Substitutions in a minibinder directed at a Caudoviricetes RuvC-like resolvase

The surface of interest on this RuvC-like resolvase from Caudoviricetes consists mainly of a helix and the loop that follows it, bordered by a strand and a loop near the C terminus. The binder is a helical protein of 68 residues. All structures and binding effects described here are computed, and none of the designs has been made or assayed.

Target sequence: MTLTSLAVGLDLSLTAAGVASFEVFDDGPPIGTARTFGRKGKKGEPLYMRVSRIQQLHDQIIKRVFSLERLPDIAFIESPAQGQTTGSHHDRSWLWGKVVDTLLEETIPVVEVTPQKAKKYATGKGNASKSEVMAAMIRRHLDVEILDDNQSDALALAAMASRFRGYPVEKTISKASLEAMDGIEVG

Starting binder sequence: ISQRKLNHMRRAIEVLRDSMSDEERREAESLYARVERDNDRDAYRELRRLLRRRADEDDRERRRRLRR

Structure prediction before any mutation:
Amino acid sequence: MTLTSLAVGLDLSLTAAGVASFEVFDDGPPIGTARTFGRKGKKGEPLYMRVSRIQQLHDQIIKRVFSLERLPDIAFIESPAQGQTTGSHHDRSWLWGKVVDTLLEETIPVVEVTPQKAKKYATGKGNASKSEVMAAMIRRHLDVEILDDNQSDALALAAMASRFRGYPVEKTISKASLEAMDGIEVG
Amino acid sequence: ISQRKLNHMRRAIEVLRDSMSDEERREAESLYARVERDNDRDAYRELRRLLRRRADEDDRERRRRLRR
């Protein structure tokens, strides 16, 4: 069994960042993983503690990604929320930027995906609920341990990344789900 | 058998439950109990096979309804 492709999916948040991967081999079923990282912030944390939280979370995510069998061939990442102006949104976008910067420094291609495209890929519907996405991903990937919706969202992104590279991880997929791949380009 | 695997198996049973027959539900719960209570590896493999078969049948039914 020779590892042919390794793709990663990232659904970043400060409290529950999902990190997923799919490994595709020349002979055998693909292997998927999903993990969650993060912690709840404390009210009134000073700036240096918020920076420390962001740095620690970045380091945990990167450590997970770089502990895989080899460096990823590609990463799909959910776009940061648009139009949100709360302080937690700023810290979340900072984490997002740090992770992307680290991946690009290692020459790993990074592709942004909207939440709507990820939902459509998982379920065939761009407006699917979190529970619908999770159920669909559990049904598709019974051998992958999926424990929360952040893991299912990240796994959908990893599956899209693997397909984008030419290594689909689904036995079958509906036309509606496949249409989520339309228009995706390396940024 | 880790707690993570047990939690995943429980979620998978819950996701697939509505499409299962009463016999499938009873078998799934019996196998789950043996895994949880006795750390029974044969029951774990049987449970995974049962869930995979159910998921495959559900996928065929969904595709028929959606018309691809």
């Amino acid at each position: 069994m020779t590892l042919t492709s390794l793709a990663v999916g990232l659904d970043l948040s400060l409290t529950a960042a999902g990190v997923a991967s799919f490994e595709v081999f020349d002979d055998g079923p693909p292997i998927g993983t999903a993990r969650t990282f993060g912690r709840k912030g404390k009210k009134g944390e000073p700036l240096y503690m918020r920076v420390s939280r962001i740095q620690q979370l970045h380091d945990q995510i990167i450590k997970r990604v770089f502990s895989l069998e080899r460096l990823p061939d590609i990463a799909f990442i959910e776009s940061p929320a648009q139009g949100q102006t709360t302080g937690s949104h700023h810290d979340r976008s900072w984490l997002w930027g740090k992770v992307v910067d680290t991946l690009l420094e290692e020459t790993i291609p990074v592709v942004e995906v909207t939440p709507q495209k990820a939902k459509k890929y998982a379920t065939g519907k761009g407006n699917a609920s979190k529970s619908e996405v999770m159920a669909a991903m559990i049904r598709r990937h019974l051998d992958v341990e999926i424990l929360d919706d952040n893991q299912s969202d990240a796994l959908a992104l990893a599956a899209m990344a693997s397909r984008f590279r030419g290594y689909p991880v689904e036995k079958t997929i509906s036309k509606a789900s496949l249409e989520a791949m339309d228009g995706i380009e390396v940024g | 058998i880790s707690q993570r695997k047990l939690n995943h198996m429980r979620r998978a049973i819950e996701v697939l439950r509505d499409s299962m027959s009463d016999e499938e539900r009873r078998e799934a719960e019996s196998l789950y109990a043996r895994v949880e209570r006795d750390n029974d590896r044969d029951a774990y493999r049987e449970l995974r096979r049962l869930l995979r078969r159910r998921a495959d049948e559900d996928d065929r039914e969904r595709r028929r309804r959606l018309r691809r």

Each candidate is built on the running best, initially the starting design, and compared with it. Substitutions always refer to the binder.

The first candidate combines p.Arg11Trp, p.Ala12Trp and p.Leu16Thr in helix 1 with p.Arg68Thr at the C terminus, and it underperforms in silico. It places two bulky rings side by side, but neither it nor the starting design can be positioned reliably on the target, so no contact explains the loss.

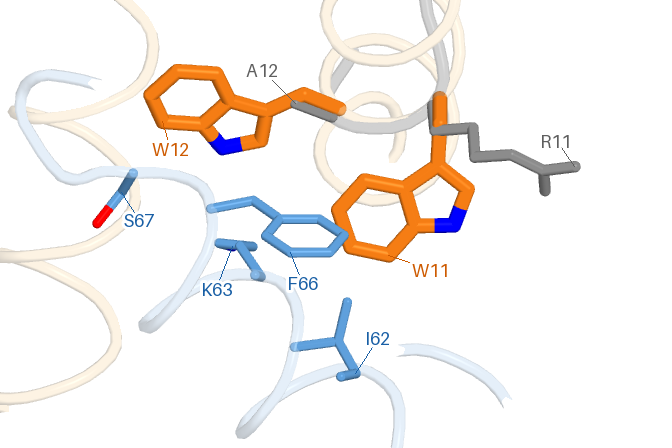
Binder p.Arg11Trp and p.Ala12Trp are shown in overlay near target Ile62, Lys63, Phe66 and Ser67, with old side chains gray, new ones orange and target residues blue. These views use one predicted model apiece and draw its polar contacts as dashes; the discussion ignores those that don't recur across predictions.

With p.Arg4Met in helix 1 and p.Arg48Thr and p.Ala55Phe in helix 3, computed binding goes down. Two positive charges are removed and an aromatic ring is added, yet the binding mode remains uncertain and the effects cannot be separated.

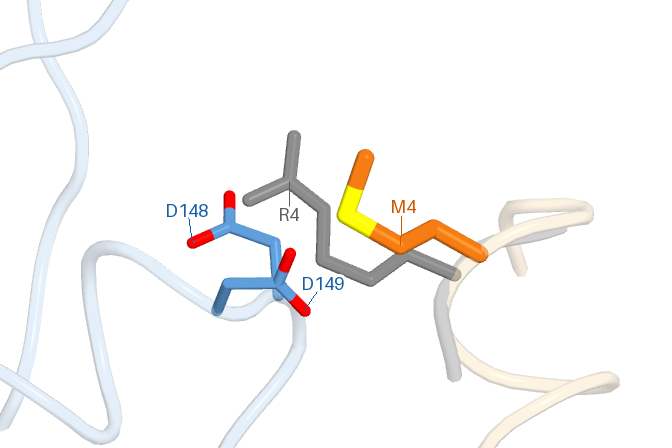
An overlay shows binder p.Arg4Met near target Asp148 and Asp149.

On its own, p.Lys5Tyr in helix 1 gives a predicted loss. A flexible, positive side chain may suit this position better than a ring, although the placement is too doubtful to identify a partner.

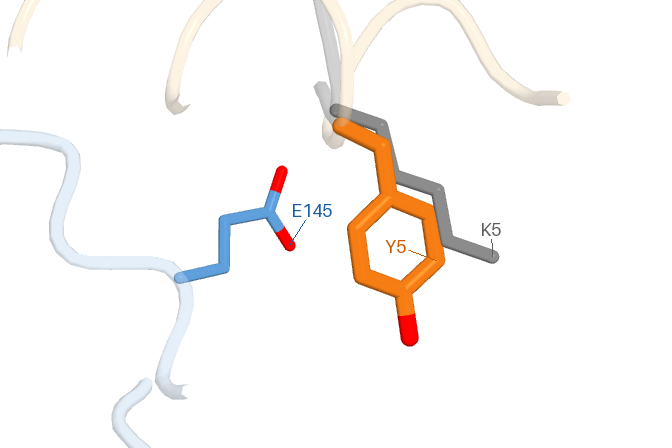
Binder p.Lys5Tyr is shown with target Glu145.

The candidate carrying p.Arg11Tyr and p.Ala12Gly in helix 1 and p.Asp58Ala and p.Arg63Asn in helix 3 is expected to be a weaker binder. Glycine tends to destabilize helices and might contribute, but there is no dependable interface against which to check that idea.

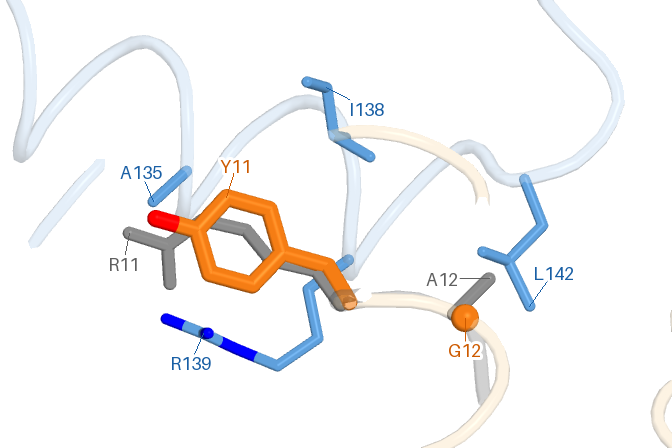
Binder p.Arg11Tyr and p.Ala12Gly appear in overlay beside target Ala135, Ile138, Arg139 and Leu142.

Reversing a charge in helix 1 with p.Arg4Glu leaves computed binding about the same, and the substitution is not kept. In a binder with no settled position on the target, this charge seems to matter little.

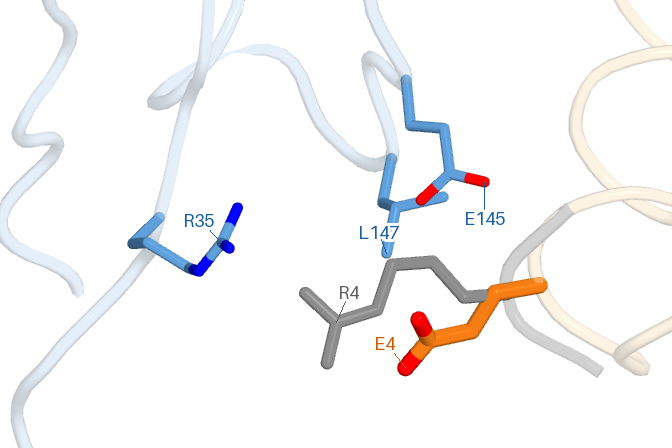
Binder p.Arg4Glu is shown with target Arg35, Glu145 and Leu147.

In helix 3, p.Arg63Ala makes no appreciable difference to predicted binding. Trimming the long, charged side chain to a methyl group leaves the docking unresolved, and the starting design remains the running best.

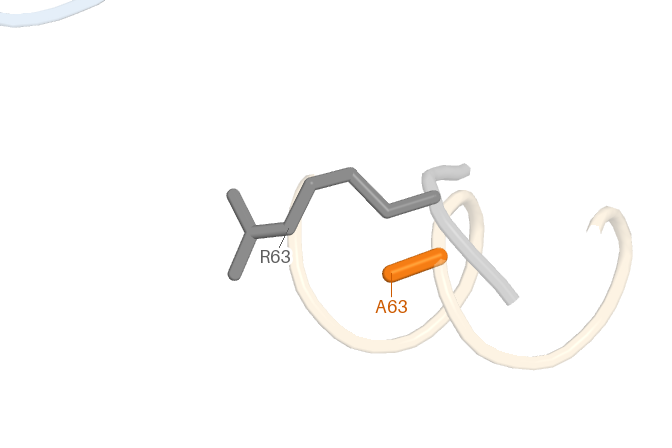
An overlay shows binder p.Arg63Ala, with no target residue near enough to draw.

The single substitution p.Ala12Leu is predicted to diminish binding. Added hydrophobic bulk is apparently unhelpful at this point on helix 1, though the uncertain geometry does not reveal why.

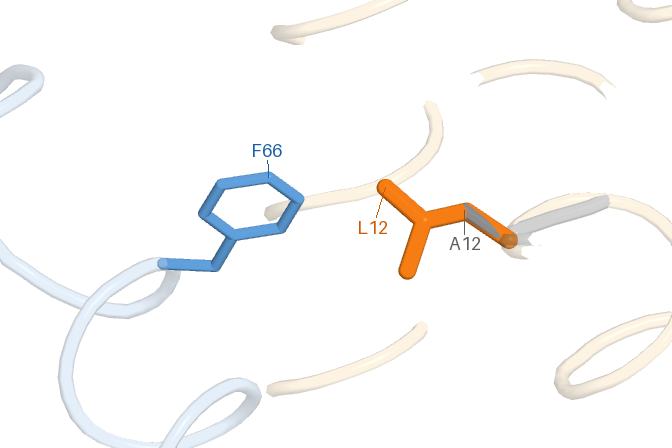
Binder p.Ala12Leu appears in overlay near target Phe66.

Together, p.Arg11His, p.Arg63Leu and p.Arg68Lys underperform in silico. They replace arginines in helix 1, helix 3 and the tail without producing a well-defined complex, so the cause remains open.

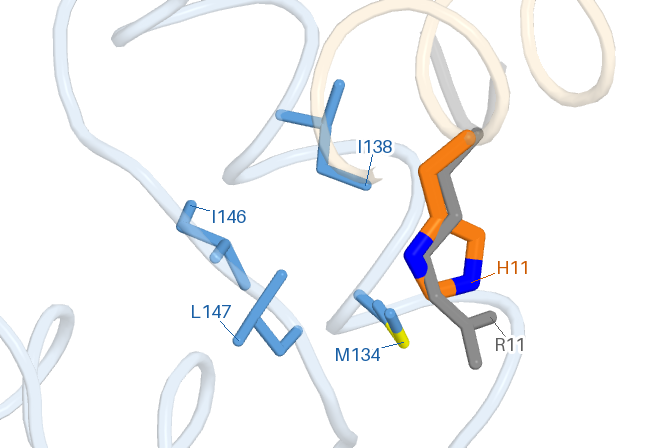
Binder p.Arg11His is shown with target Met134, Ile138, Ile146 and Leu147.

Combining p.Ala12Asn, p.Arg48Lys, p.Leu51Ile and p.Arg68Lys brings a predicted loss. Asparagine in helix 1 and β-branched isoleucine in helix 3 both favor helices less than the residues they replace. That is only a possible reason, since the contacts again cannot be trusted.

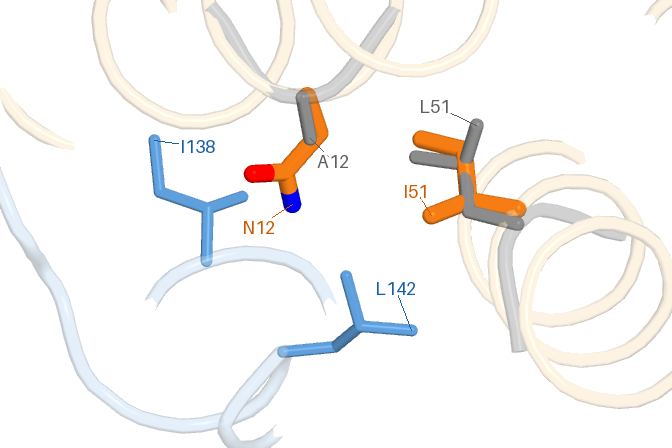
Binder p.Ala12Asn and p.Leu51Ile are shown with target Ile138 and Leu142.

With p.Arg11Leu alone, computed binding goes up sharply, and this candidate becomes the running best. The binder, previously impossible to place with confidence, now has a defined position in which Leu11 of helix 1 rests against target Ile138 and Leu147. Arginine is costly to bury among such nonpolar side chains, whereas leucine can cover them without that penalty. Tryptophan, tyrosine and histidine at this position all belong to losing candidates, which may indicate a preference for an aliphatic shape, but each comes with other substitutions that cloud the comparison.

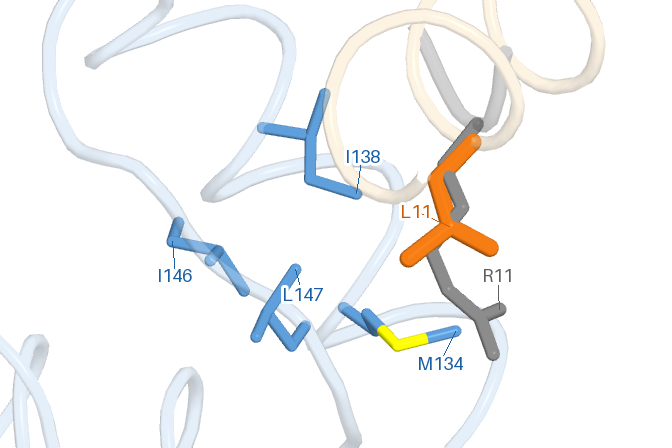
Binder p.Arg11Leu is shown with target Met134, Ile138, Ile146 and Leu147.

The next candidate adds p.Leu6Ile in helix 1 and p.Arg52Gln, p.Asp59Glu and p.Arg62Asp in helix 3, and it outperforms the running best in silico. All four are carried forward. Binder Arg52 forms a salt bridge with target Asp143, whereas Gln52 lies against target Leu142. Binder Asp59 only grazes target Thr172, and Glu59, longer by a methylene group, hydrogen-bonds to it. Position 62 gives up a marginal contact with target Ser174, while position 6 has no consistent partner before or after.

Elsewhere, binder His8 gains contact with target Ile146 but loses hydrogen bonds to the backbone of Leu142 and Ile146, and binder Arg48 loses its own salt bridge with target Asp143. The net gain suggests that pairing with Asp143 is dispensable, although no single substitution can be credited.

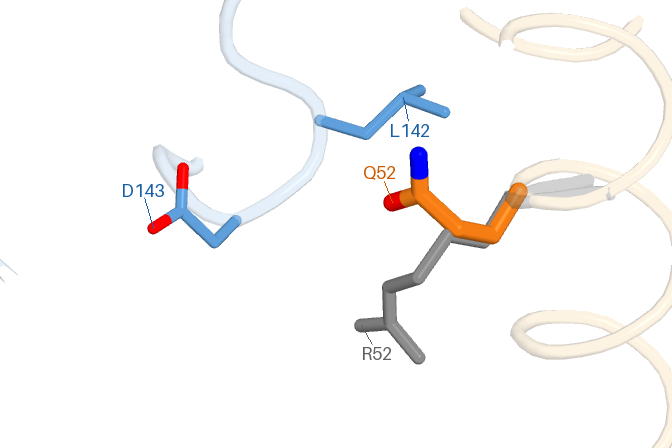
Binder p.Arg52Gln is shown with target Leu142 and Asp143.

Introducing p.Arg4Tyr, p.His8Leu, p.Ala12Phe and p.Val15Ile along helix 1 causes a large predicted loss. In the running best, binder Arg4 forms a salt bridge with target Glu145, hydrogen-bonds to the backbone of Ala34 and Glu145, and lies along Leu147 and the like-charged Arg35. Binder His8 hydrogen-bonds to the backbone of target Val144 and touches Glu145 and Ile146. Binder Ala12 just reaches target Ile138 and Leu142, and binder Val15 sits against target Ala135 and Ile138.

After the substitutions, the complex is no longer reliably defined. Loss of the polar anchors at positions 4 and 8, crowding at positions 12 and 15, or both could be responsible.

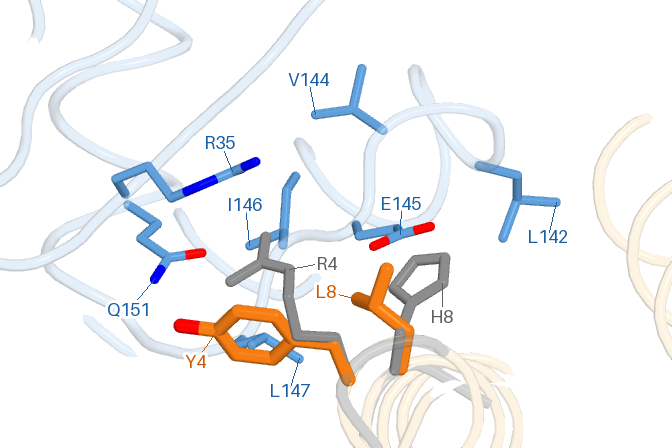
An overlay shows binder p.Arg4Tyr and p.His8Leu with target Arg35, Leu142, Val144, Glu145, Ile146, Leu147 and Gln151.

The set of p.Asn7Ala in helix 1 and p.Arg48Met and p.Glu59Ile in helix 3 is predicted to boost binding greatly, and it becomes the running best. Binder Arg48 merely skims target Leu142 and Asp143, while Met48 settles onto Leu142. Binder Ile59 trades the glutamate's hydrogen bond with target Thr172 for packing against target Arg139 and Arg140, whose long aliphatic stems can accommodate a nonpolar neighbor. Position 7 stays in only slight contact with target Leu147.

Binder Leu51 also comes to touch target Leu142, and binder His8 recovers its hydrogen bonds to the backbone of target Leu142 and Ile146. Fuller burial of Leu142 and better seating of the histidine plausibly underlie the gain, which belongs to the three substitutions jointly.

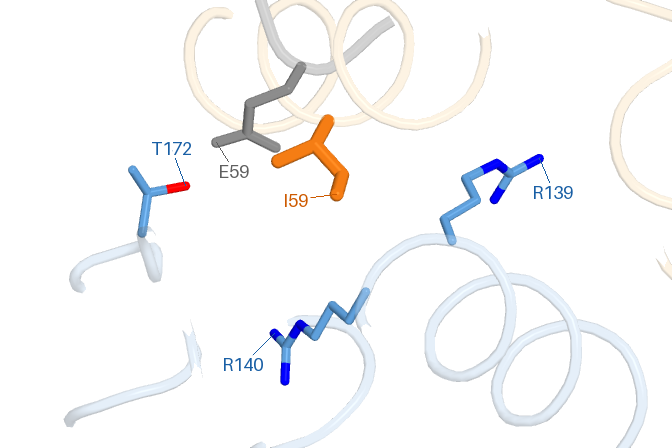
Binder p.Glu59Ile is shown with target Arg139, Arg140 and Thr172.

A candidate with p.Ala55Gln, p.Arg63Leu and p.Leu66Asn, all in helix 3, is expected to be a much weaker binder. The small binder Ala55 fits against target Arg139. Gln55 instead hydrogen-bonds to target Lys171 and to the backbone of Arg139 and Arg140, and it touches Leu142. Binder Val15 also gains a backbone hydrogen bond to target Arg139.

However, binder Leu51 and Gln52 lose their packing with target Leu142, as does binder His8 with target Ile146. Position 63 lets go of target Thr172, and position 66 loses faint contacts with target Thr123 and Ser174. The new hydrogen bonds apparently fail to repay the lost packing, perhaps because glutamine shifts a close-fitting helix, though its effect is not isolated.

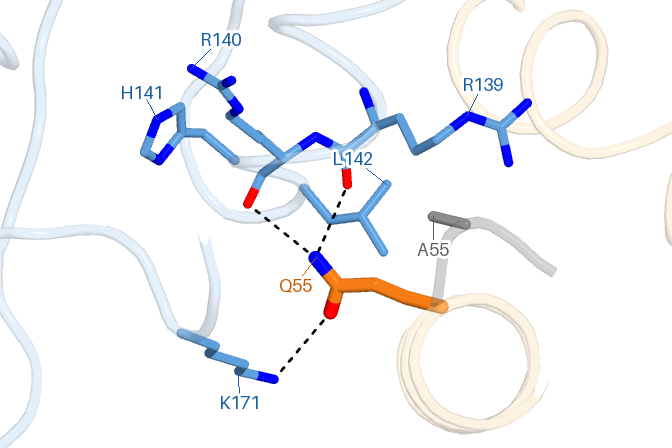
Binder p.Ala55Gln is shown with target Arg139, Arg140, His141, Leu142 and Lys171.

With p.His8Phe alone in helix 1, computed binding goes down. Phenylalanine keeps the histidine's contacts with target Glu145 and Ile146 and adds packing with Ile138 and Leu142, but its ring cannot hydrogen-bond to the backbone of Leu142, Val144 and Ile146. Binder Arg4 gains packing with target Glu145, while binder Leu51 parts from target Leu142. The likely lesson is that this loop's exposed backbone needs a polar partner more than additional nonpolar cover.

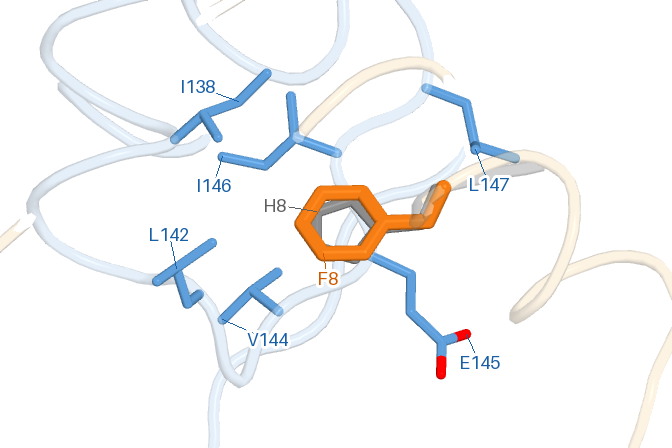
Binder p.His8Phe is shown with target Ile138, Leu142, Val144, Glu145, Ile146 and Leu147.

The best design overall differs from the start by p.Leu6Ile, p.Asn7Ala, p.Arg11Leu, p.Arg48Met, p.Arg52Gln, p.Asp59Ile and p.Arg62Asp. It is expected to be a far stronger binder than the starting design, and its interface is modelled with confidence.

Final binder sequence: ISQRKIAHMRLAIEVLRDSMSDEERREAESLYARVERDNDRDAYRELMRLLQRRADEDIREDRRRLRR

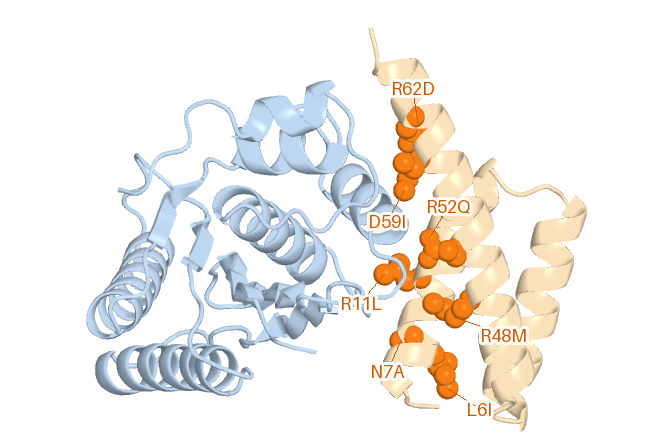
The whole final complex shows the target in pale blue and the binder in pale orange, with side chains that differ from the start as orange spheres.

On binder helix 1, the predictions favor aliphatic side chains next to polar anchors. Leu11, the best-supported choice, covers target Met134, Ile138 and Leu147. Binder Val15 extends this cover over target Ala135, Ile138 and Arg139, and binder Leu16 also meets Arg139. Position 8 is best served by a ring that can hydrogen-bond to the target loop's backbone, as histidine does. Binder Arg4 and Lys5 supply positive charge opposite target Glu145.

On helix 3, the predictions favor uncharged residues, here Met48, Leu51 and Gln52, around target Leu142. Target Arg139 is met by the binder's small Ala55, acidic Asp58 and nonpolar Ile59, while binder Arg63 rests against target Thr172. These preferences are less certain, since they come from grouped substitutions and the final model. The predictions disfavor arginine at binder position 11, phenylalanine at 8 and, in the starting background, tyrosine at 5 and leucine at 12. No candidate that replaces Ala12 or enlarges Ala55 improves computed binding, so both are best left small.